# Substitutions in a minibinder against WIPI4

The starting design is a 78-residue minibinder whose first strand pairs with an edge strand of the target, WD repeat domain phosphoinositide-interacting protein 4 (WIPI4) from Timema. All structures and binding effects described here are computed, not measured.

Target sequence: MKSPEAMASGRGVLNLRFNQDQGCFSCCMETGLRIYNVDPLVEKAHFGMELMGSVGYCEMLYRTNLLAIVAGGARPKFADNTVLVYDDISKKFVLEFTFSSFVKNVKLRRDKLVVVLSHQIHVFSFPSPCQRLFTVETRVNNLGLCEVSPIVSAERQLLVFPGHKLGSVQLVVSIN

Starting binder: MVTIDIEFEGVSLARVRRYYATFQATAERRRDGGTKVTSEIDDDGIITVEAESVDDDDDDEANFRFLADIVEEFLDRI

The predicted pose of the binder on its target:
Amino acid sequence: MKSPEAMASGRGVLNLRFNQDQGCFSCCMETGLRIYNVDPLVEKAHFGMELMGSVGYCEMLYRTNLLAIVAGGARPKFADNTVLVYDDISKKFVLEFTFSSFVKNVKLRRDKLVVVLSHQIHVFSFPSPCQRLFTVETRVNNLGLCEVSPIVSAERQLLVFPGHKLGSVQLVVSIN
Amino acid sequence: MVTIDIEFEGVSLARVRRYYATFQATAERRRDGGTKVTSEIDDDGIITVEAESVDDDDDDEANFRFLADIVEEFLDRI
Repeated sequence: MKSPEAMASGRGVLNLRFNQDQGCFSCCMETGLRIYNVDPLVEKAHFGMELMGSVGYCEMLYRTNLLAIVAGGARPKFADNTVLVYDDISKKFVLEFTFSSFVKNVKLRRDKLVVVLSHQIHVFSFPSPCQRLFTVETRVNNLGLCEVSPIVSAERQLLVFPGHKLGSVQLVVSIN
Repeated sequence: MVTIDIEFEGVSLARVRRYYATFQATAERRRDGGTKVTSEIDDDGIITVEAESVDDDDDDEANFRFLADIVEEFLDRI
């Protein structure tokens, strides 16, 4: 939890993240969420305080209408142990996932949602059906470090994150 | 020294043990006198693989590249 002084001095940008093909990026802010196209550099979407509140994390799904968000910052509208999926076509939050601890990161691929907690990573089928496929226990991961291989003609998908031994890497293989 | 833990999801323990044998064979084929590779598998099917330089000048980047090449070939063979 950020102190009141840190939150006040941190007004503005809370997180920046490229989408999966790096053609867009999301800008999580104390005042909501903005989506930018990289080239040309233009704002593609703006979601204000009244809809989103302060946003801590956002994960796009390529250039689709789906956004996974986690609240953060000084004026959150949602709990920070919850991942919400917003559909920018229907203009509704269409999915909600609540966890036993704070969400440290969220990743999307076309068929999976990956949610990173401090000691666990949960993997769900996505967007439908939304079922938990597996959970991996991790050592403490307060930075939410997790990378997921792209879904391109690959026969397998990899999750990579800090291993249990300090300085090691853990690799989880899901064979398609 | 570089360490990678490999875990498979949706795969039986018996099959993971066969995969481990494949890793060992792959590491043997790629044996390099300059880099020592060790491996083990635990009761839960987690494969731990490590690489270190044989001489006293341990080079984590080179060790990781060597180990990653073995892991890549291993994953292609299963």

Binder T3, D5, E7 and E9 make backbone hydrogen bonds with target V169, L171 and V173. Binder I6 and F8 rest on target L171 and V173, while binder E50 forms a salt bridge with target K165.

Every substitution is in the binder. Each variant is made from, and compared with, the baseline: the best design so far.

## 1. L75F

What does L75F do in the second helix? It is predicted to be harmful. Leucine only grazes target R156 and V173, whereas phenylalanine lies against target L158, L171 and V173 and forms a backbone hydrogen bond with R156. These added contacts do not explain the decline, and L75 stays.

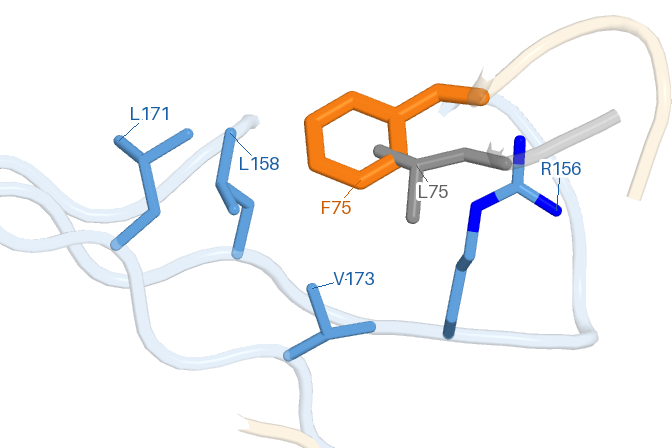
L75F near target R156, L158, L171 and V173, with the old side chain gray, the new one orange and target residues blue. Dashes in these pictures mark polar contacts in a single prediction; the text follows the consensus of the predictions, so the two can differ.

## 2. E7Q

How does E7Q, in the pairing strand, fare? It is predicted to improve binding and becomes the baseline. Glutamine keeps the hydrogen bond to target Q170 and the backbone bonds to target L171 and V173, while binder E9 gains a backbone bond to target I175. A neutral amide may let the strands pair further along.

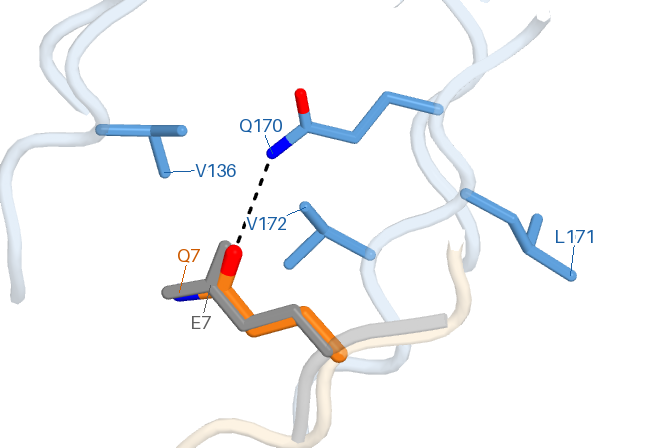
E7Q beside target V136, Q170, L171 and V172.

## 3. L75Q

What follows from L75Q? The variant ranks far lower and is dropped. Baseline L75 rests against target L158, but with glutamine the binder cannot be placed reliably. A polar amide probably suits this hydrophobic spot poorly.

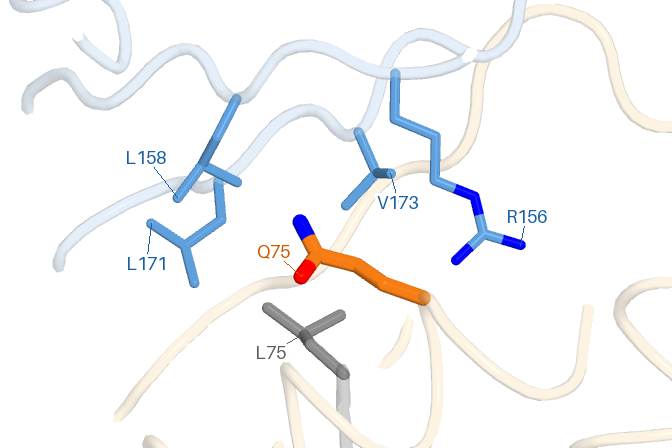
L75Q near target R156, L158, L171 and V173.

## 4. Q7S

How does Q7S compare? It is predicted to be harmless, though no gain, so Q7 stays. The shorter serine loses the hydrogen bond to target Q170 but preserves the backbone pairing, suggesting that the side-chain bond is dispensable.

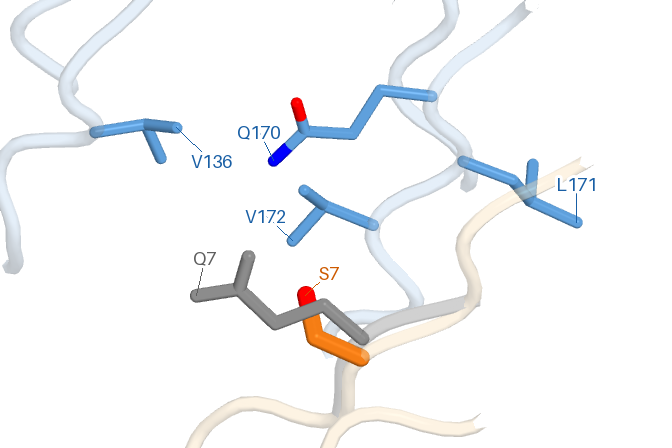
Q7S beside target V136, Q170, L171 and V172.

## 5. E9L+I78F

What is the effect of E9L+I78F, in the pairing strand and at the C-terminus? The pair is predicted to destabilize the complex and is discarded. L9 keeps contact with target F134 and adds V172, but loses the backbone bond to target I175. F78 settles on that I175, whereas I78 only brushed target R156. Shorter pairing may matter, but neither substitution can be blamed alone.

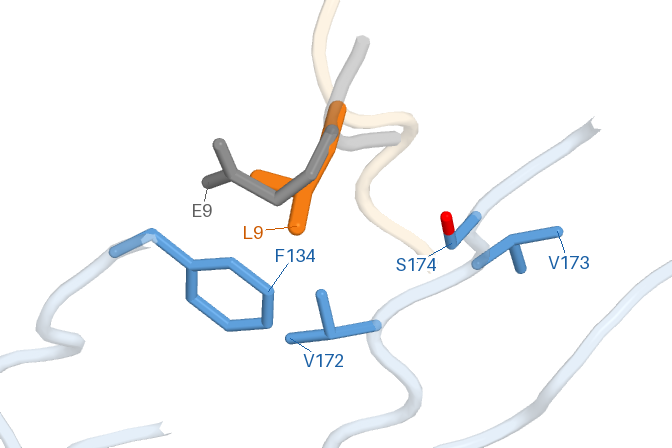
E9L beside target F134, V172, V173 and S174.

## 6. G10A+L75D

Where does G10A+L75D rank? It ranks far lower and is not kept. Binder G10, in a loop, lightly touches target I175, and binder L75 sits on target L158; the variant has no dependable bound position. A charge at a hydrophobic site is a plausible cause, echoing L75Q, though losing the flexible glycine could contribute.

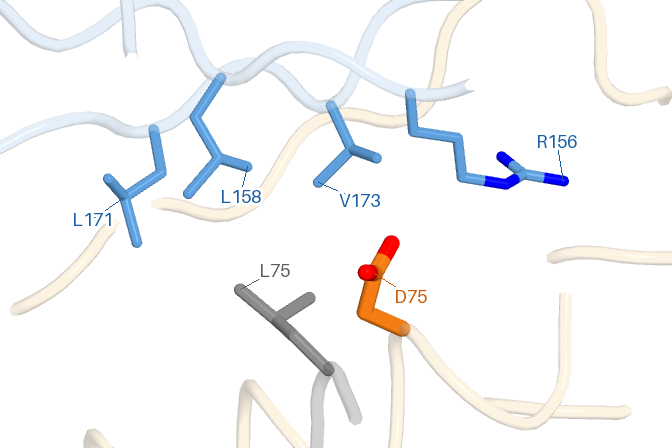
L75D near target R156, L158, L171 and V173.

## 7. F8L

What happens with F8L in the pairing strand? It is predicted to impair binding severely, so F8 stays. Leucine still meets target V173, but other contacts shift: binder I4 replaces I6 on target L171, binder L75 moves from target L158 to V173, and binder E9 loses its backbone bond to target I175. The larger ring may hold the surrounding packing in place.

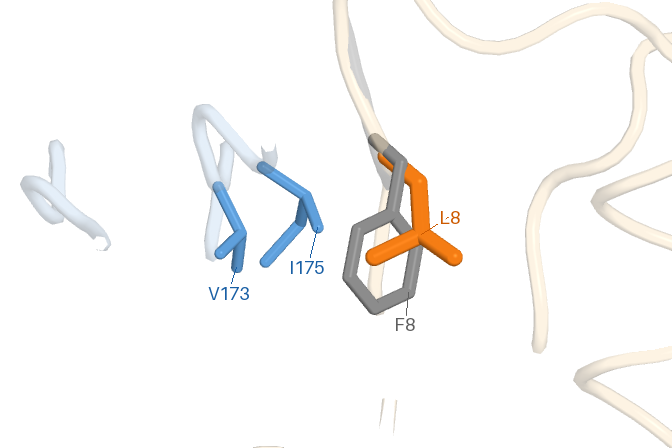
F8L beside target V173 and I175.

## 8. Q7Y

What does Q7Y bring? It is predicted to be harmful and is set aside. Tyrosine keeps its own backbone bonds, but the hydrogen bond to target Q170 disappears, as does the backbone bond from binder E9 to target I175. Since serine manages without Q170, bulk disturbing the pairing is the likelier explanation.

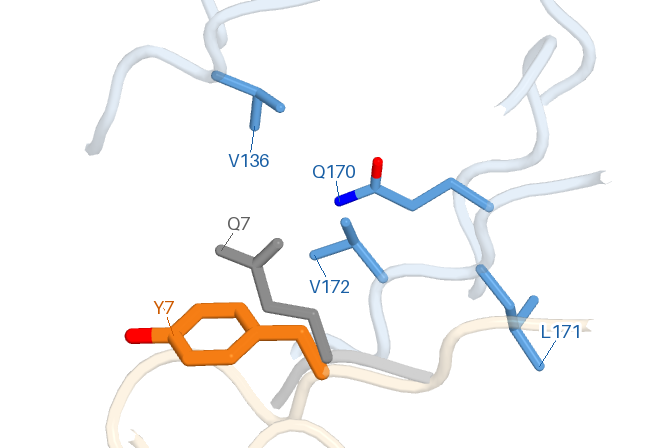
Q7Y beside target V136, Q170, L171 and V172.

## 9. E9I

How does E9I affect the complex? It is predicted to stabilize it, giving a new baseline. Isoleucine retains the contact with target F134 and the backbone bonds to target V173 and I175, and also reaches target S174. Its hydrophobic, β-branched side chain probably suits both the aromatic neighbor and the strand conformation.

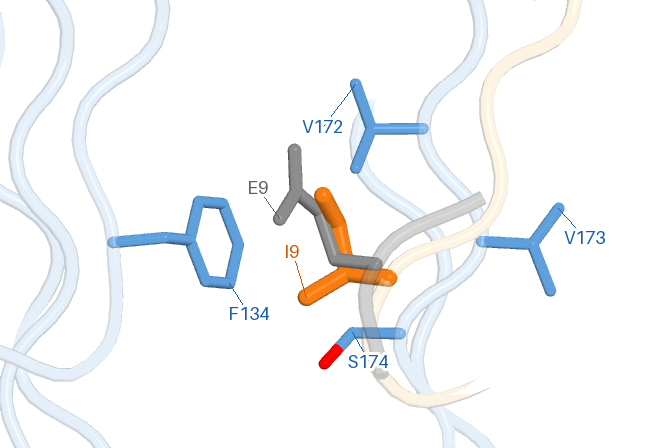
E9I beside target F134, V172, V173 and S174.

## 10. Y19W+F64M

What comes of Y19W+F64M, one substitution in each helix? The variant ranks higher, and both are carried forward. Position 19 has no lasting target contact before or after, and M64 skims target V169 just as F64 did. The contacts do not explain the gain, and neither substitution can be credited separately.

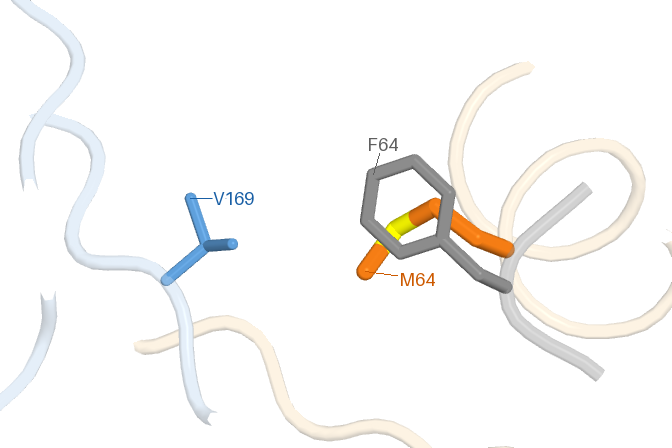
F64M near target V169.

## 11. V11I

How does V11I, in the loop after the pairing strand, perform? It is predicted to impair binding, so V11 remains. Both side chains lie against target I175, and the variant adds a salt bridge from binder D76 to target R156. The extra methyl group may fit awkwardly, but the contacts show no clear cause.

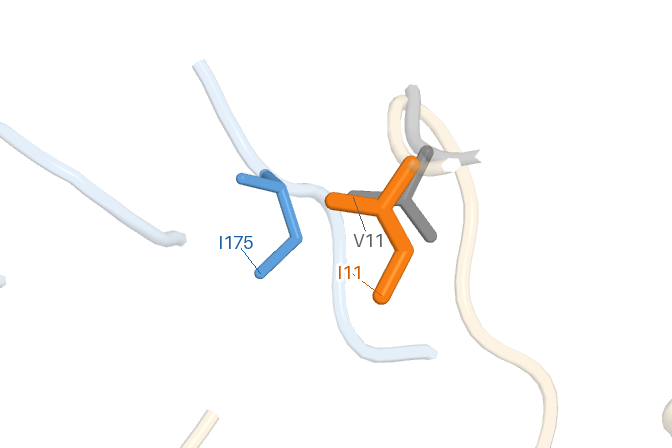
V11I beside target I175.

## 12. R15T

What does R15T do in the first helix? It is predicted to be harmless and leaves the baseline unchanged. Neither side chain steadily contacts the target, which probably explains why removing the charge matters little.

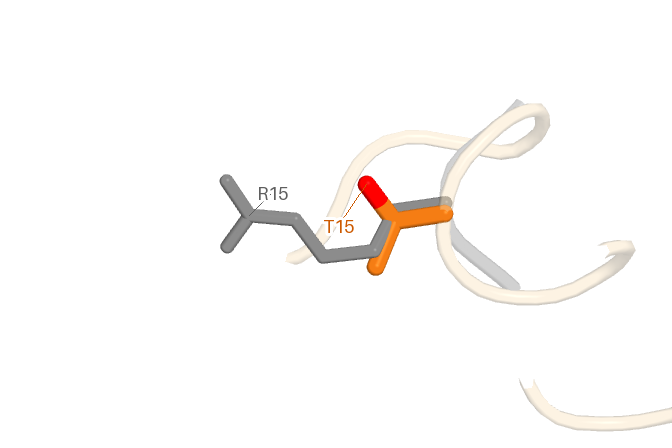
R15T, with no target residue close enough to draw.

## 13. I9L

Where does I9L leave the design? It ranks lower, and I9 is retained. In this baseline I9 contacts target F134 and V172. Leucine does too, but loses the backbone bond to target I175, as it did in E9L+I78F. The two residues are isomers, so β-branching, more than hydrophobicity alone, appears to sustain the pairing here.

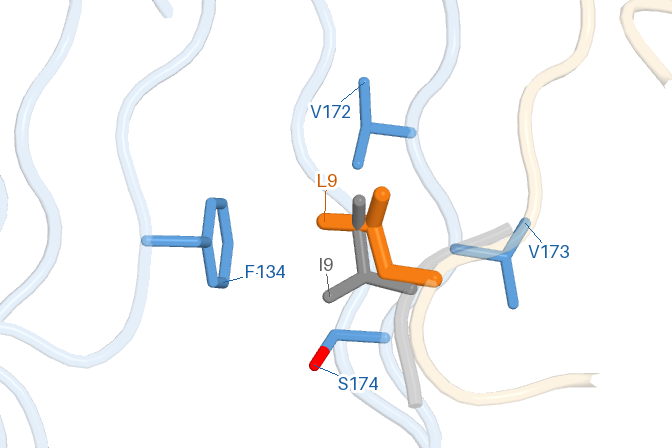
I9L beside target F134, V172, V173 and S174.

## 14. E50D

What is the result of E50D in the third strand? It is predicted to be neutral, so E50 stays. The shorter aspartate trades the salt bridge to target K165 for a glancing contact, while binder M64 settles onto target V169. The bridge seems dispensable, at least while a negative charge remains nearby.

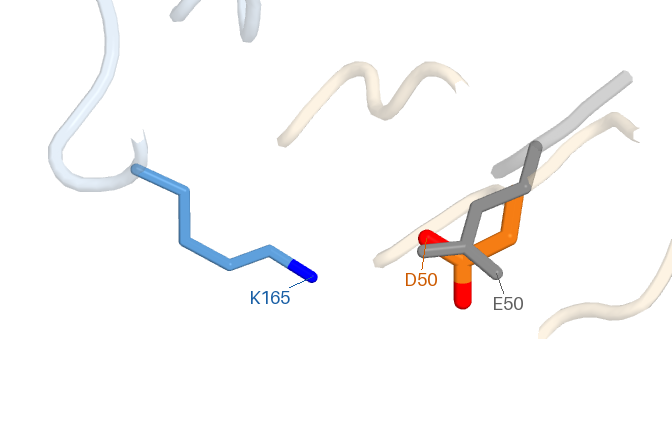
E50D near target K165.

## 15. A25E+E40S

How does A25E+E40S, in the first helix and second strand, compare? It ranks about level and is not adopted. Neither position holds a target contact before or after. A backbone hydrogen bond appears between binder I78 and target R156, without evident benefit.

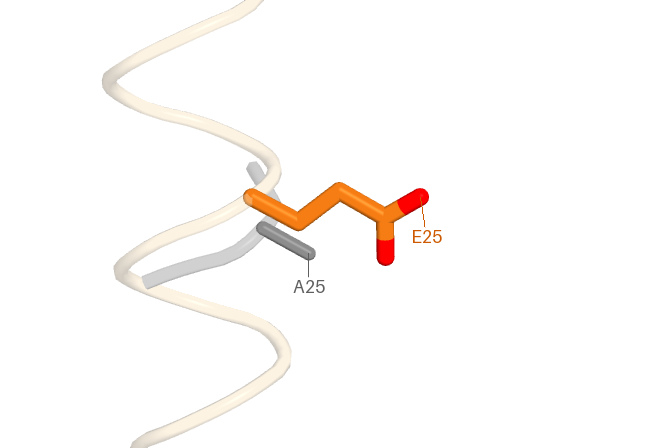
A25E, with no target residue near enough to show.

## 16. E50W

What effect does E50W have? It is predicted to destabilize the complex and is discarded. Tryptophan loses the salt bridge to target K165 and finds no steady contact instead. Given that aspartate is tolerated, the cost probably comes from lost charge, added bulk or both.

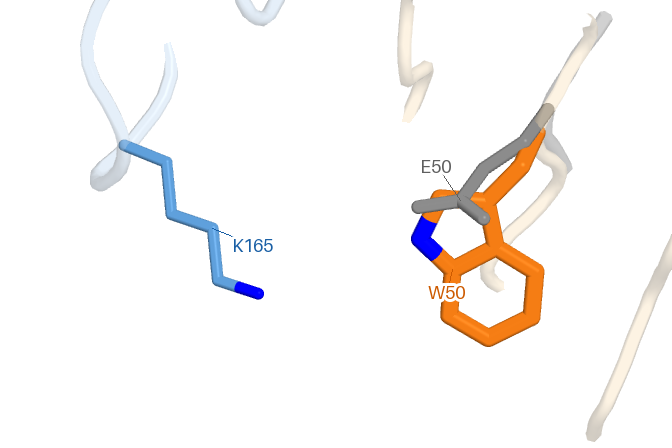
E50W near target K165.

## 17. T3N+E50Y

How does T3N+E50Y, in the first and third strands, fare? It is predicted to be very harmful and is dropped. N3 keeps the backbone bond to target V169 but loses threonine's contact with target S168, and Y50 gives up the salt bridge to target K165. New contacts elsewhere, including binder D76 with target R156, do not compensate. The result echoes E50W, but each substitution's share is unknown.

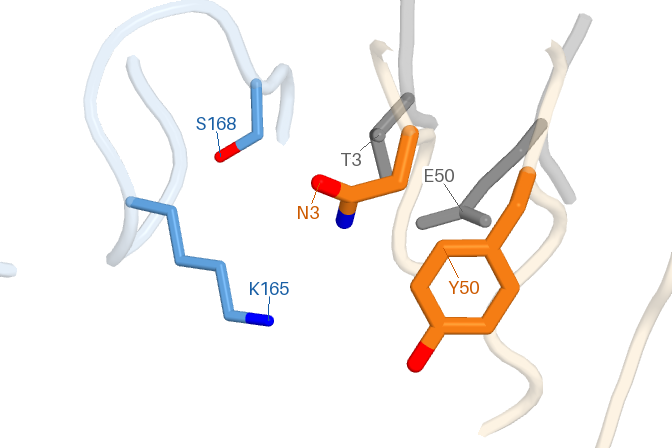
T3N+E50Y near target K165 and S168.

## The best design and what this target favors

The best design carries E7Q+E9I+Y19W+F64M. It ranks far higher than the start, and its interface is predicted with confidence.

Final binder: MVTIDIQFIGVSLARVRRWYATFQATAERRRDGGTKVTSEIDDDGIITVEAESVDDDDDDEANMRFLADIVEEFLDRI

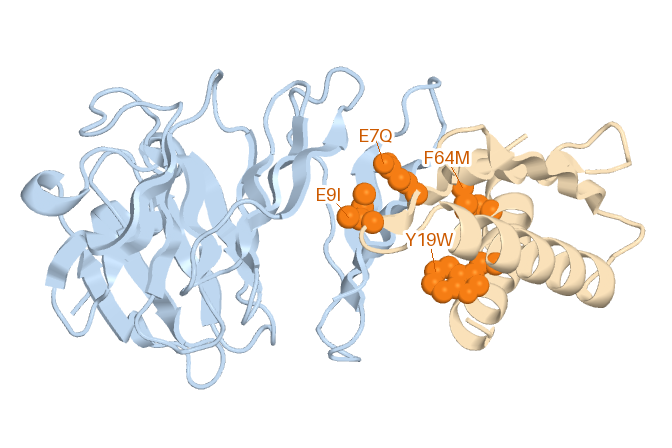
The final complex, with the target pale blue, the binder pale orange and side chains that differ from the start as orange spheres.

The predictions favor a binder strand whose positions 3, 5, 7 and 9 pair with the target backbone from V169 through I175. Within it, they favor neutral, polar glutamine or serine at 7, phenylalanine at 8 against target V173, and β-branched isoleucine at 9 against target F134.

Around that strand, they favor binder V11 on target I175, binder L75 on target L158, and an acidic residue at 50 near target K165. Binder T3 and I6 also contact the target, but neither is varied alone.

They disfavor tyrosine at 7, leucine at 8 or 9, isoleucine at 11, a large aromatic at 50, and a polar or aromatic replacement at 75. Extra contacts alone do not ensure better predicted binding, whereas every variant that loses the backbone bond to target I175 ranks lower.